The target is a bacterial DUF985 domain-containing protein.

Target sequence: MMQDLIRQLDLRPHPEGGHYRETLRLPPGSDGRSRMTAILFLLGPGERSHWHRVDAAELWLWHAGAPLTLAIADEPPLRLGANVTAGERPQALVPADAWQAAWAEQGWALVSCVVAPGFDFAGFELAPPDWQPRG

Starting binder sequence: NEIREEIREELEELWEEIVEIYRELREEYFEFMKERGGSKSKEDKEIKKEYKEIIGIFWELFRIIDELIRELQ

Computed backbone of the complex, before any changes:
Amino acid sequence: MMQDLIRQLDLRPHPEGGHYRETLRLPPGSDGRSRMTAILFLLGPGERSHWHRVDAAELWLWHAGAPLTLAIADEPPLRLGANVTAGERPQALVPADAWQAAWAEQGWALVSCVVAPGFDFAGFELAPPDWQPRG
Amino acid sequence: NEIREEIREELEELWEEIVEIYRELREEYFEFMKERGGSKSKEDKEIKKEYKEIIGIFWELFRIIDELIRELQ
């Protein structure tokens, strides 16, 4: 199933884990930065997006598979998924500069991550391995 | 044509190889930070700086390869 998704969606390994493809990069605005970027992102069992932050707002949108755990700052983790009556959320917003991490516990998950203004490595920060949010 | 497809496929393979090397570097960086991240020695501060510089170069490389692959599709 995952290998078929990787092939059909033309995903490639993400340097920080999982598989992805950038599907949208809007032209830059007057400040020279893209107005918005979007990726398809696939995390498999045991794969993790380690604690990191981005200098722009990031919207996670769940598409398929198992629920995906998303942790934002020191808040209790939430579950991205389709089962709204069980408390899963189809989408969640990570504010600019908020620490975030994600992992797939119950099986693979396919999401989109939309960043506005568009993703720029200069605004990306990866946390040390033992780092945890305060609390 | 056939040449463009062959180059694109080579770039996809290169991408995967570079990701593997980058992940090894990132693990080395994490281990260094775990053991010596708070060190005040000049040597350890210089090593931390070198890791960050190399990591930045890898991300520049990823961006360039991604653009090249898109142009060949």

None of these binders has been made or tested; all structures and binding effects are predictions.

What is the binding verdict on Trp15Phe, Arg26Lys and Trp59Glu in the starting binder? Unfavorable: predicted binding is far weaker. Originally, Trp15 rests against the target's Arg12, Pro15 and Tyr20, Arg26 forms a salt bridge with target Glu16, and Trp59 covers target Pro15, Glu16 and Phe121. The variant cannot be placed reliably. A carboxylate at position 59 plausibly suits that partly nonpolar, partly acidic patch poorly, but no substitution is isolated. The starting binder remains the reference, the best design so far.

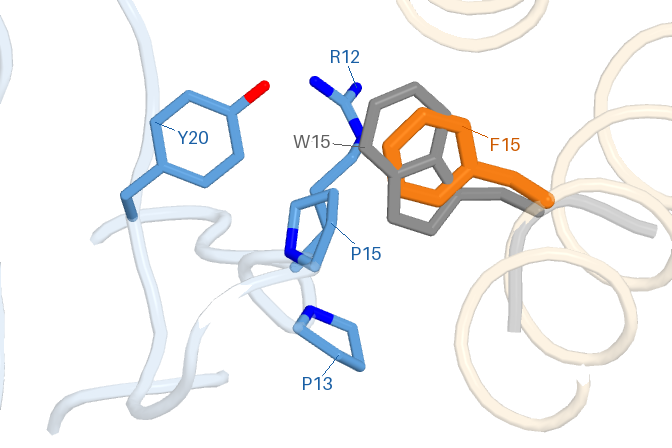
Trp15Phe, overlaid on the earlier pose near target Arg12, Pro13, Pro15 and Tyr20, with the old side chain gray, the new one orange and target residues blue. These views use one predicted model apiece and draw its polar contacts as dashes; the discussion ignores those that don't recur across predictions.

What is the expected effect of Arg23Lys on binding? Essentially none. Arg23 hydrogen-bonds to the backbone of target His14 and Pro15, whereas lysine only grazes Pro15. The binder shifts, loosening around its Trp15 while Phe30 gains target Ala127 and Pro128, and Trp59 gains target His14. These gains may offset the losses, and the reference stands.

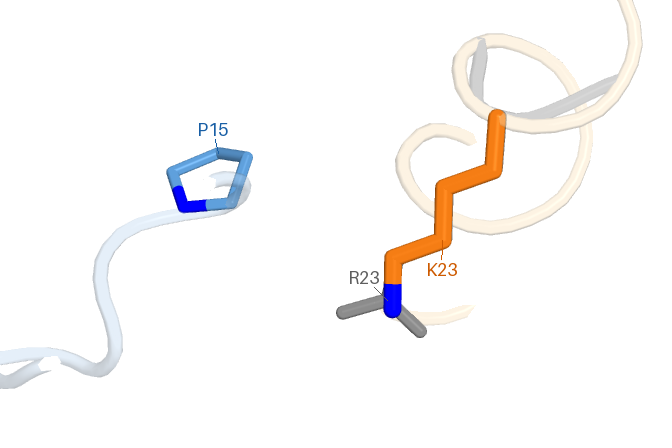
Arg23Lys beside target Pro15, with the old binder overlaid on the new pose.

Do Arg23Gln, Lys34Glu and Asp66Gly improve binding, or are they a liability? Neither; the design is predicted to be neutral. Gln23 keeps the backbone hydrogen bond to target Pro15, Glu34 gives up a faint touch on target Asp130, and Gly66 loses a salt bridge to target Arg12. A new bridge from binder Arg8 to target Asp10 may help compensate. None of the substitutions is kept.

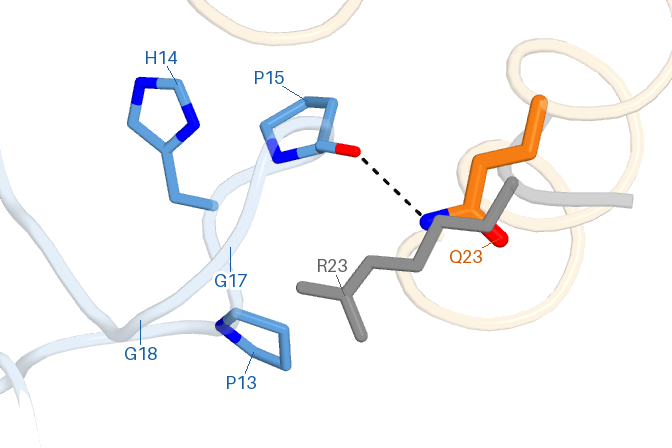
Arg23Gln near target Pro13, His14, Pro15, Gly17 and Gly18.

What is the verdict on Arg26Ile, Phe30Tyr and Arg70Lys? Unfavorable: weaker modelled binding. Ile26 loses the salt bridge to target Glu16 and hardly reaches target Leu126. Tyr30 keeps target Pro129 but trades Leu126 for His50, while Lys70 still pairs with target Glu22 but lies near the positive target Arg25. The lost bridge is a plausible cause, though the other changes could contribute.

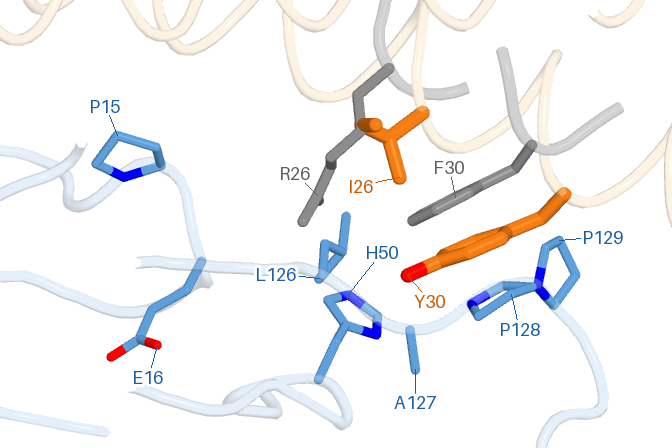
Phe30Tyr and Arg26Ile near target Glu16, His50, Leu126 and Pro129.

How is Arg23Ser expected to affect binding? It is expected to diminish it. The hydrogen bonds to the backbone of target His14 and Pro15 disappear, and serine makes no lasting contact in their place. Since lysine and glutamine are tolerated in the designs above, the position seems to need a polar side chain long enough to reach the target.

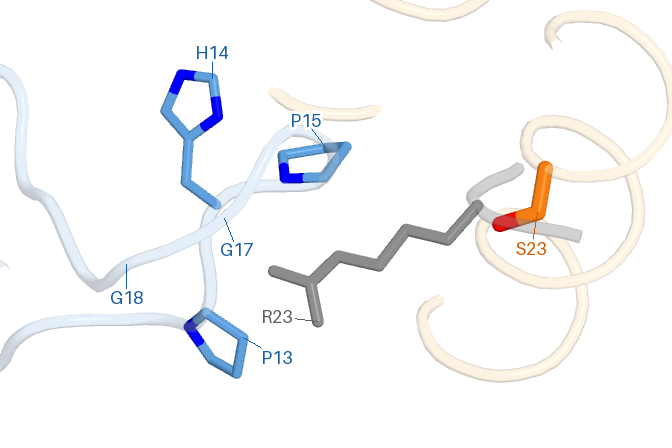
Arg23Ser near target Pro13, His14, Pro15, Gly17 and Gly18.

Does Ile55Leu improve binding, or is it a liability? It improves predicted binding. Ile55, on the binder's second helix, has no consistent contact, but leucine packs against target Phe121. Moving the branch point one carbon outward probably lets the side chain meet the aromatic ring. Elsewhere, binder Arg8 pairs with target Asp10, Arg26 bonds to the backbone of target Pro15, and Phe30 reaches target Pro128. This design becomes the reference.

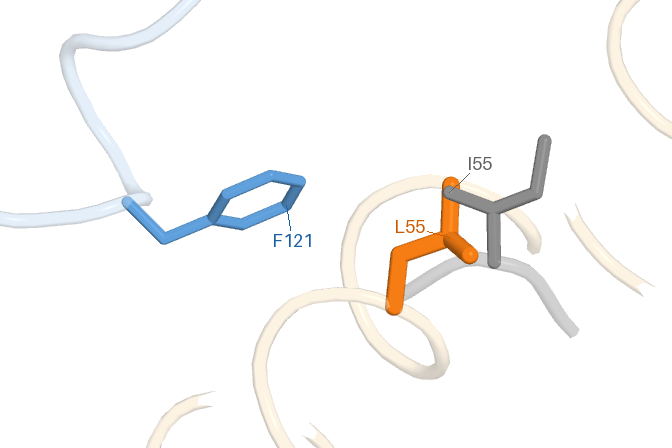
Ile55Leu beside target Phe121.

What is the verdict on Arg23Glu, Arg26Leu and Lys52His? Strongly unfavorable: much weaker computed binding. Glu23 cannot donate arginine's hydrogen bonds to the target backbone. Leu26 retains target Leu126 but loses the polar links to Pro15 and Glu16, and His52, like the lysine, only skims the surface. The binder shifts, perhaps because both arginines helped hold it in register.

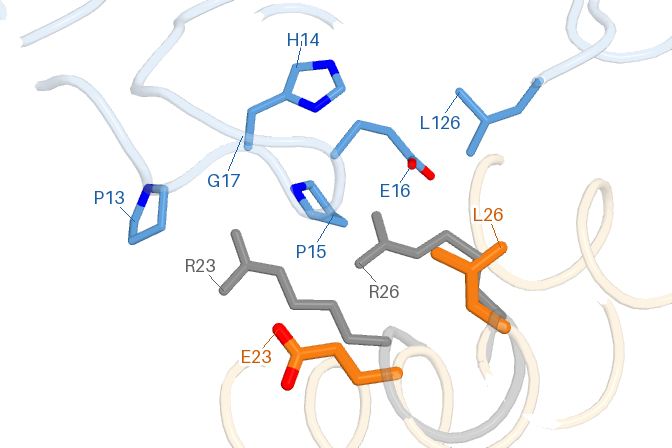
Arg26Leu and Arg23Glu near target His14, Pro15, Glu16 and Leu126.

What effect is expected from Arg23Leu, Phe30Asp and Gly56Phe? A large loss of predicted binding, with no dependable placement on the target. Leucine cannot reproduce the hydrogen bonds of Arg23, and aspartate brings a charge to where Phe30 lies on the target's nonpolar Leu126, Pro128 and Pro129. A ring replacing Gly56 might also crowd target Phe121. Any of these could be responsible.

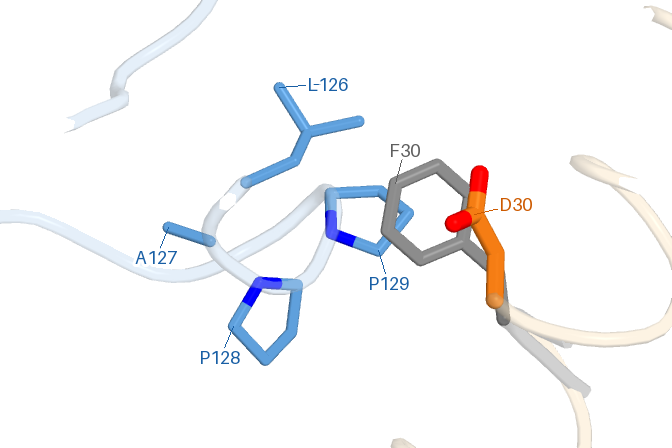
Phe30Asp, overlaid on the earlier pose near target Leu126, Ala127, Pro128 and Pro129.

Is Glu5Lys a help or a liability? Neither; predicted binding is about the same. Neither side chain engages the target steadily, which probably explains why reversing the charge matters so little. The salt bridge from binder Glu12 to target Arg12 is lost without evident cost. The reference still carries only Ile55Leu.

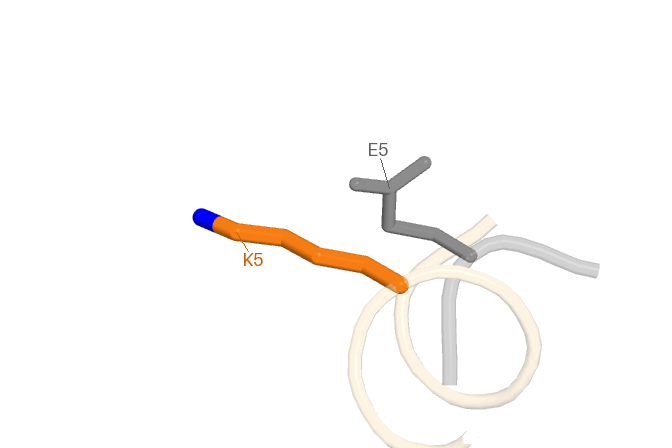
Glu5Lys, with no target residue close enough to be drawn.

What is the verdict on Trp15Phe, Phe30Leu and Met33Leu? Favorable: stronger predicted binding. Phe15 preserves the packing against target Arg12 and Tyr20, although it gives up tryptophan's hydrogen bond to the backbone of target Pro13. Leu30 holds target Leu126 and Pro129, and Leu33 takes over target Pro128, where methionine had no stable contact. Binder Tyr29 and Lys34 now join this patch, and Lys48 pairs with target Glu125. Broader coverage may outweigh the lost polar contacts, but no single substitution can be credited. All three enter the reference.

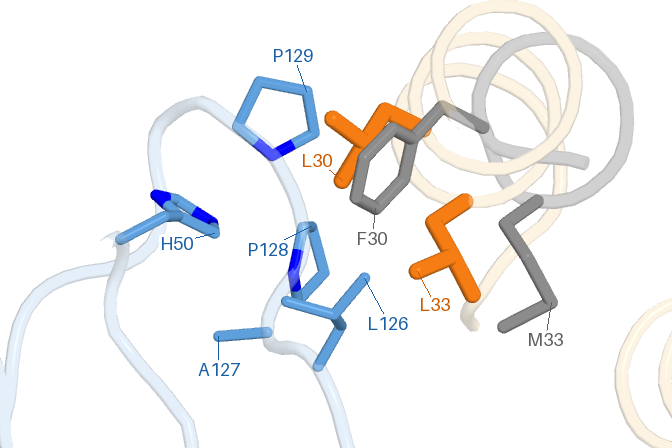
Phe30Leu and Met33Leu near target His50 and Leu126 through Pro129.

What should Tyr22Arg, Lys34Asn and Asp66Glu do to binding? They are expected to diminish it greatly. Tyr22 lies against target Pro15 and Glu16 and hydrogen-bonds to the latter; arginine keeps Pro15 and forms a salt bridge with Glu16. Asn34 still meets target Pro129, Glu66 still pairs with target Arg12, and binder Val19 slides from target Pro15 to Pro13. These modest changes do not explain so large a drop.

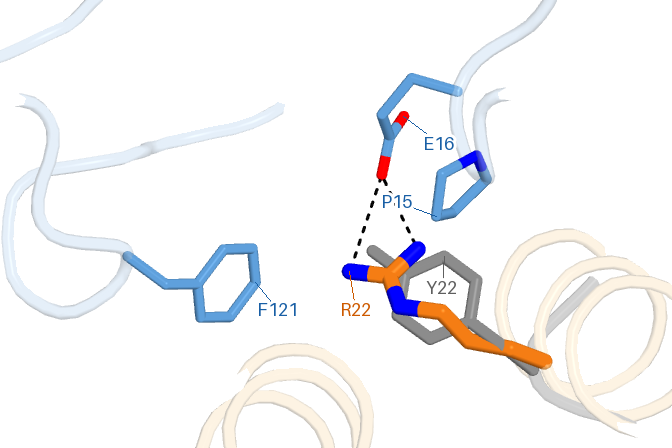
Tyr22Arg near target Pro15, Glu16 and Phe121.

Does Arg63Ile improve binding or harm it? Neither, according to the prediction. Isoleucine keeps the packing against target Arg25 and removes a close approach of positive charges. However, binder Asp66 now sits near the similarly negative target Glu22, so one repulsion may simply replace another. The reference keeps Arg63.

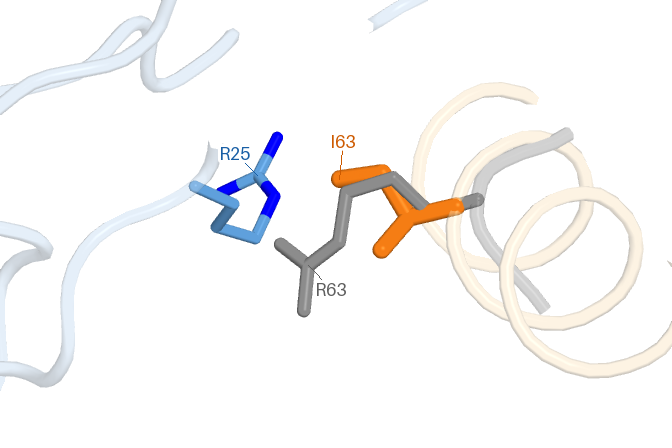
Arg63Ile beside target Arg25.

What is the verdict on Lys48Asn, Lys52Val and Trp59Leu? Unfavorable: modelled binding is far weaker, and no convincing arrangement emerges. In the reference, both lysines pair with target Glu125, Lys52 also bonds to the backbone of target Phe124, and Trp59 spans the target's His14, Pro15, Phe119 and Phe121. The replacements remove both charges, and leucine is probably too small to cover that surface, though these effects cannot be separated.

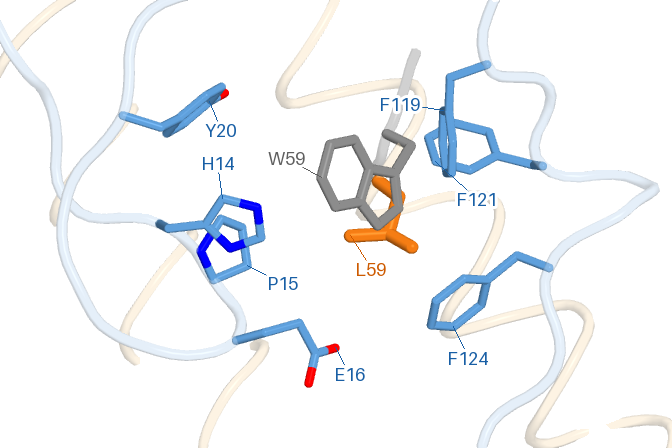
Trp59Leu near target His14, Pro15, Phe119, Phe121 and Phe124.

What is the expected effect of Glu16Asn, Leu33Lys and Leu55Phe? Binding is expected to fall sharply. In the reference, the binder's own Glu16 rests on target Pro13, Leu33 on target Pro128, and Leu55 on target Phe121. The variant's position is too uncertain to show new contacts. Charge at position 33 or extra bulk at 55 could spoil nonpolar fits that leucine satisfies.

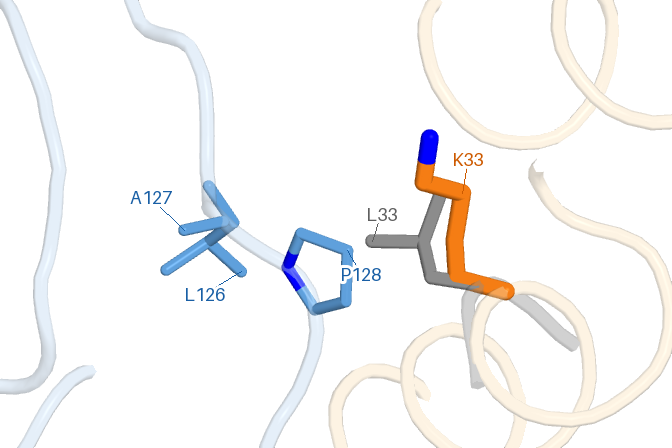
Leu33Lys, overlaid on the earlier pose near target Leu126, Ala127 and Pro128.

Are Arg26Val, Leu33Phe and Ile69Gln an improvement or a liability? A severe liability for predicted binding, leaving no trustworthy pose. Valine cannot make the salt bridge from Arg26 to target Glu16, and the other substitutions alter side chains that lie against target Pro128 and Arg12. Each design so far that replaces Arg26 fares worse, which suggests that it matters, although it is never changed alone.

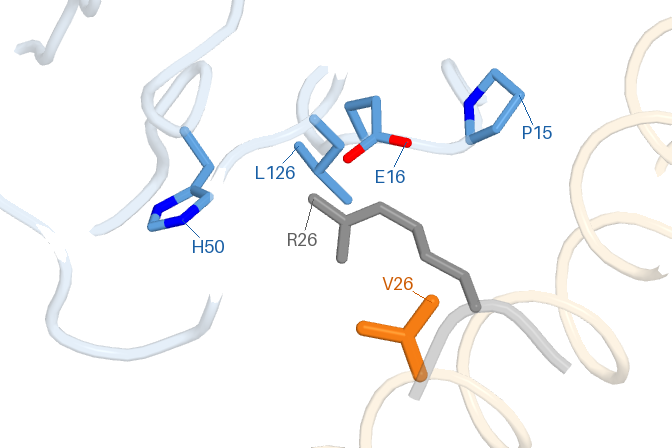
Arg26Val near target Pro15, Glu16, His50 and Leu126.

What is the verdict on Arg23Lys, Phe58Tyr and Trp59Phe? Unfavorable: much weaker computed binding. Lys23 loses the backbone bond to target His14, position 58 stays out of contact, and Phe59 touches the same target residues as tryptophan. Elsewhere, binder Phe15 loses target Tyr20, and Arg70 approaches the target's positive Arg12 and Arg21. Because Arg23Lys alone is neutral in the starting binder, the smaller ring at 59 is a reasonable but unproven suspect.

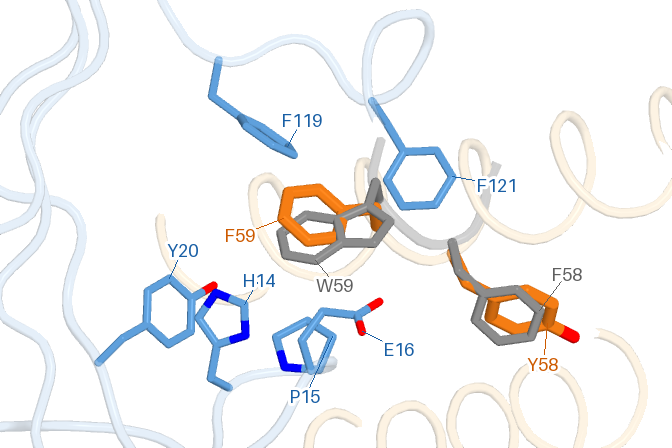
Trp59Phe and Phe58Tyr near target His14, Pro15, Phe119 and Phe121.

How are Arg23Ile, Lys52Leu and Ile69Val expected to affect binding? They are predicted to weaken it greatly. Ile23 forfeits the hydrogen bond to target His14, Leu52 loses the polar links to target Phe124 and Glu125, and the shorter Val69 scarcely reaches target Arg12. Binder Val19 also leaves target Pro15. The losses probably add up, and the reference is unchanged.

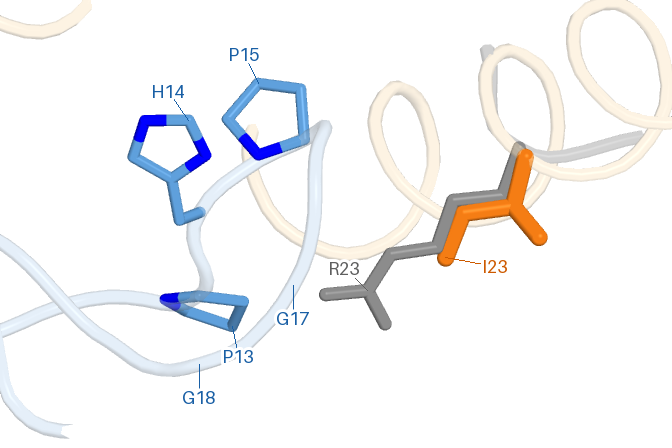
Arg23Ile near target Pro13, His14, Pro15, Gly17 and Gly18.

Do Glu12Ile, Lys52Arg and Glu60Ser improve binding, or are they a liability? They improve predicted binding. Ile12 removes a negative charge near target Asp10 and just brushes target Arg12. Arg52 gives up the salt bridge to target Glu125 but hydrogen-bonds to the target backbone at Ala122 as well as Phe124. Position 60 has no persistent contact before or after, while binder Arg8 regains its bridge to target Asp10. Reduced repulsion and arginine's additional hydrogen-bond donors may both help. All three substitutions are kept.

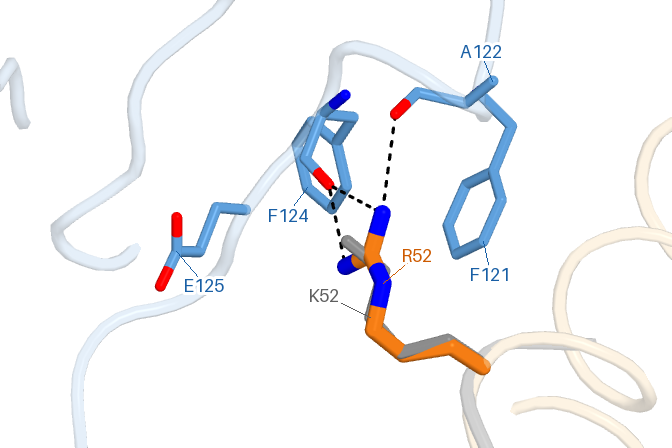
Lys52Arg near target Phe121, Ala122, Phe124 and Glu125.

This design is the best overall and is predicted to bind far better than the starting binder. It carries Glu12Ile, Trp15Phe, Phe30Leu, Met33Leu, Lys52Arg, Ile55Leu and Glu60Ser.

Final binder sequence: NEIREEIREELIELFEEIVEIYRELREEYLEFLKERGGSKSKEDKEIKKEYREILGIFWSLFRIIDELIRELQ

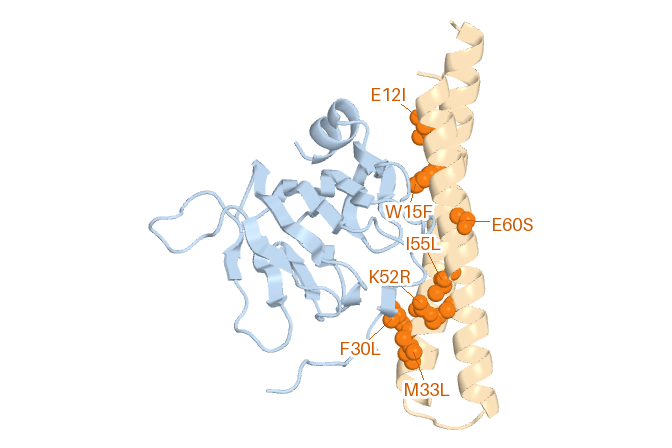
The final complex, with the target pale blue, the binder pale orange and side chains that differ from the start as orange spheres.

The predictions favor a binder that surrounds the target's His14, Pro15 and Glu16. Binder Val19, Tyr22 and Phe62 pack against the proline, a long polar residue such as Arg23 reaches the backbone, and Tyr22 and Arg26 engage the glutamate. They also favor well-fitted nonpolar side chains: Trp59 across target Pro15, Phe119 and Phe121, Leu55 on target Phe121, Leu30 and Leu33 along target Leu126 to Pro129, and an aromatic ring at 15 against target Arg12 and Tyr20. Basic residues at binder positions 48 and 52 suit target Glu125 and the nearby backbone.

The predictions disfavor serine at binder position 23. With less certainty, since these substitutions come in groups, they also argue against nonpolar or acidic residues at 23, replacing Tyr22, Arg26 or Trp59, placing charge at 30 or 33, making 52 nonpolar, and leaving an acid beside target Asp10.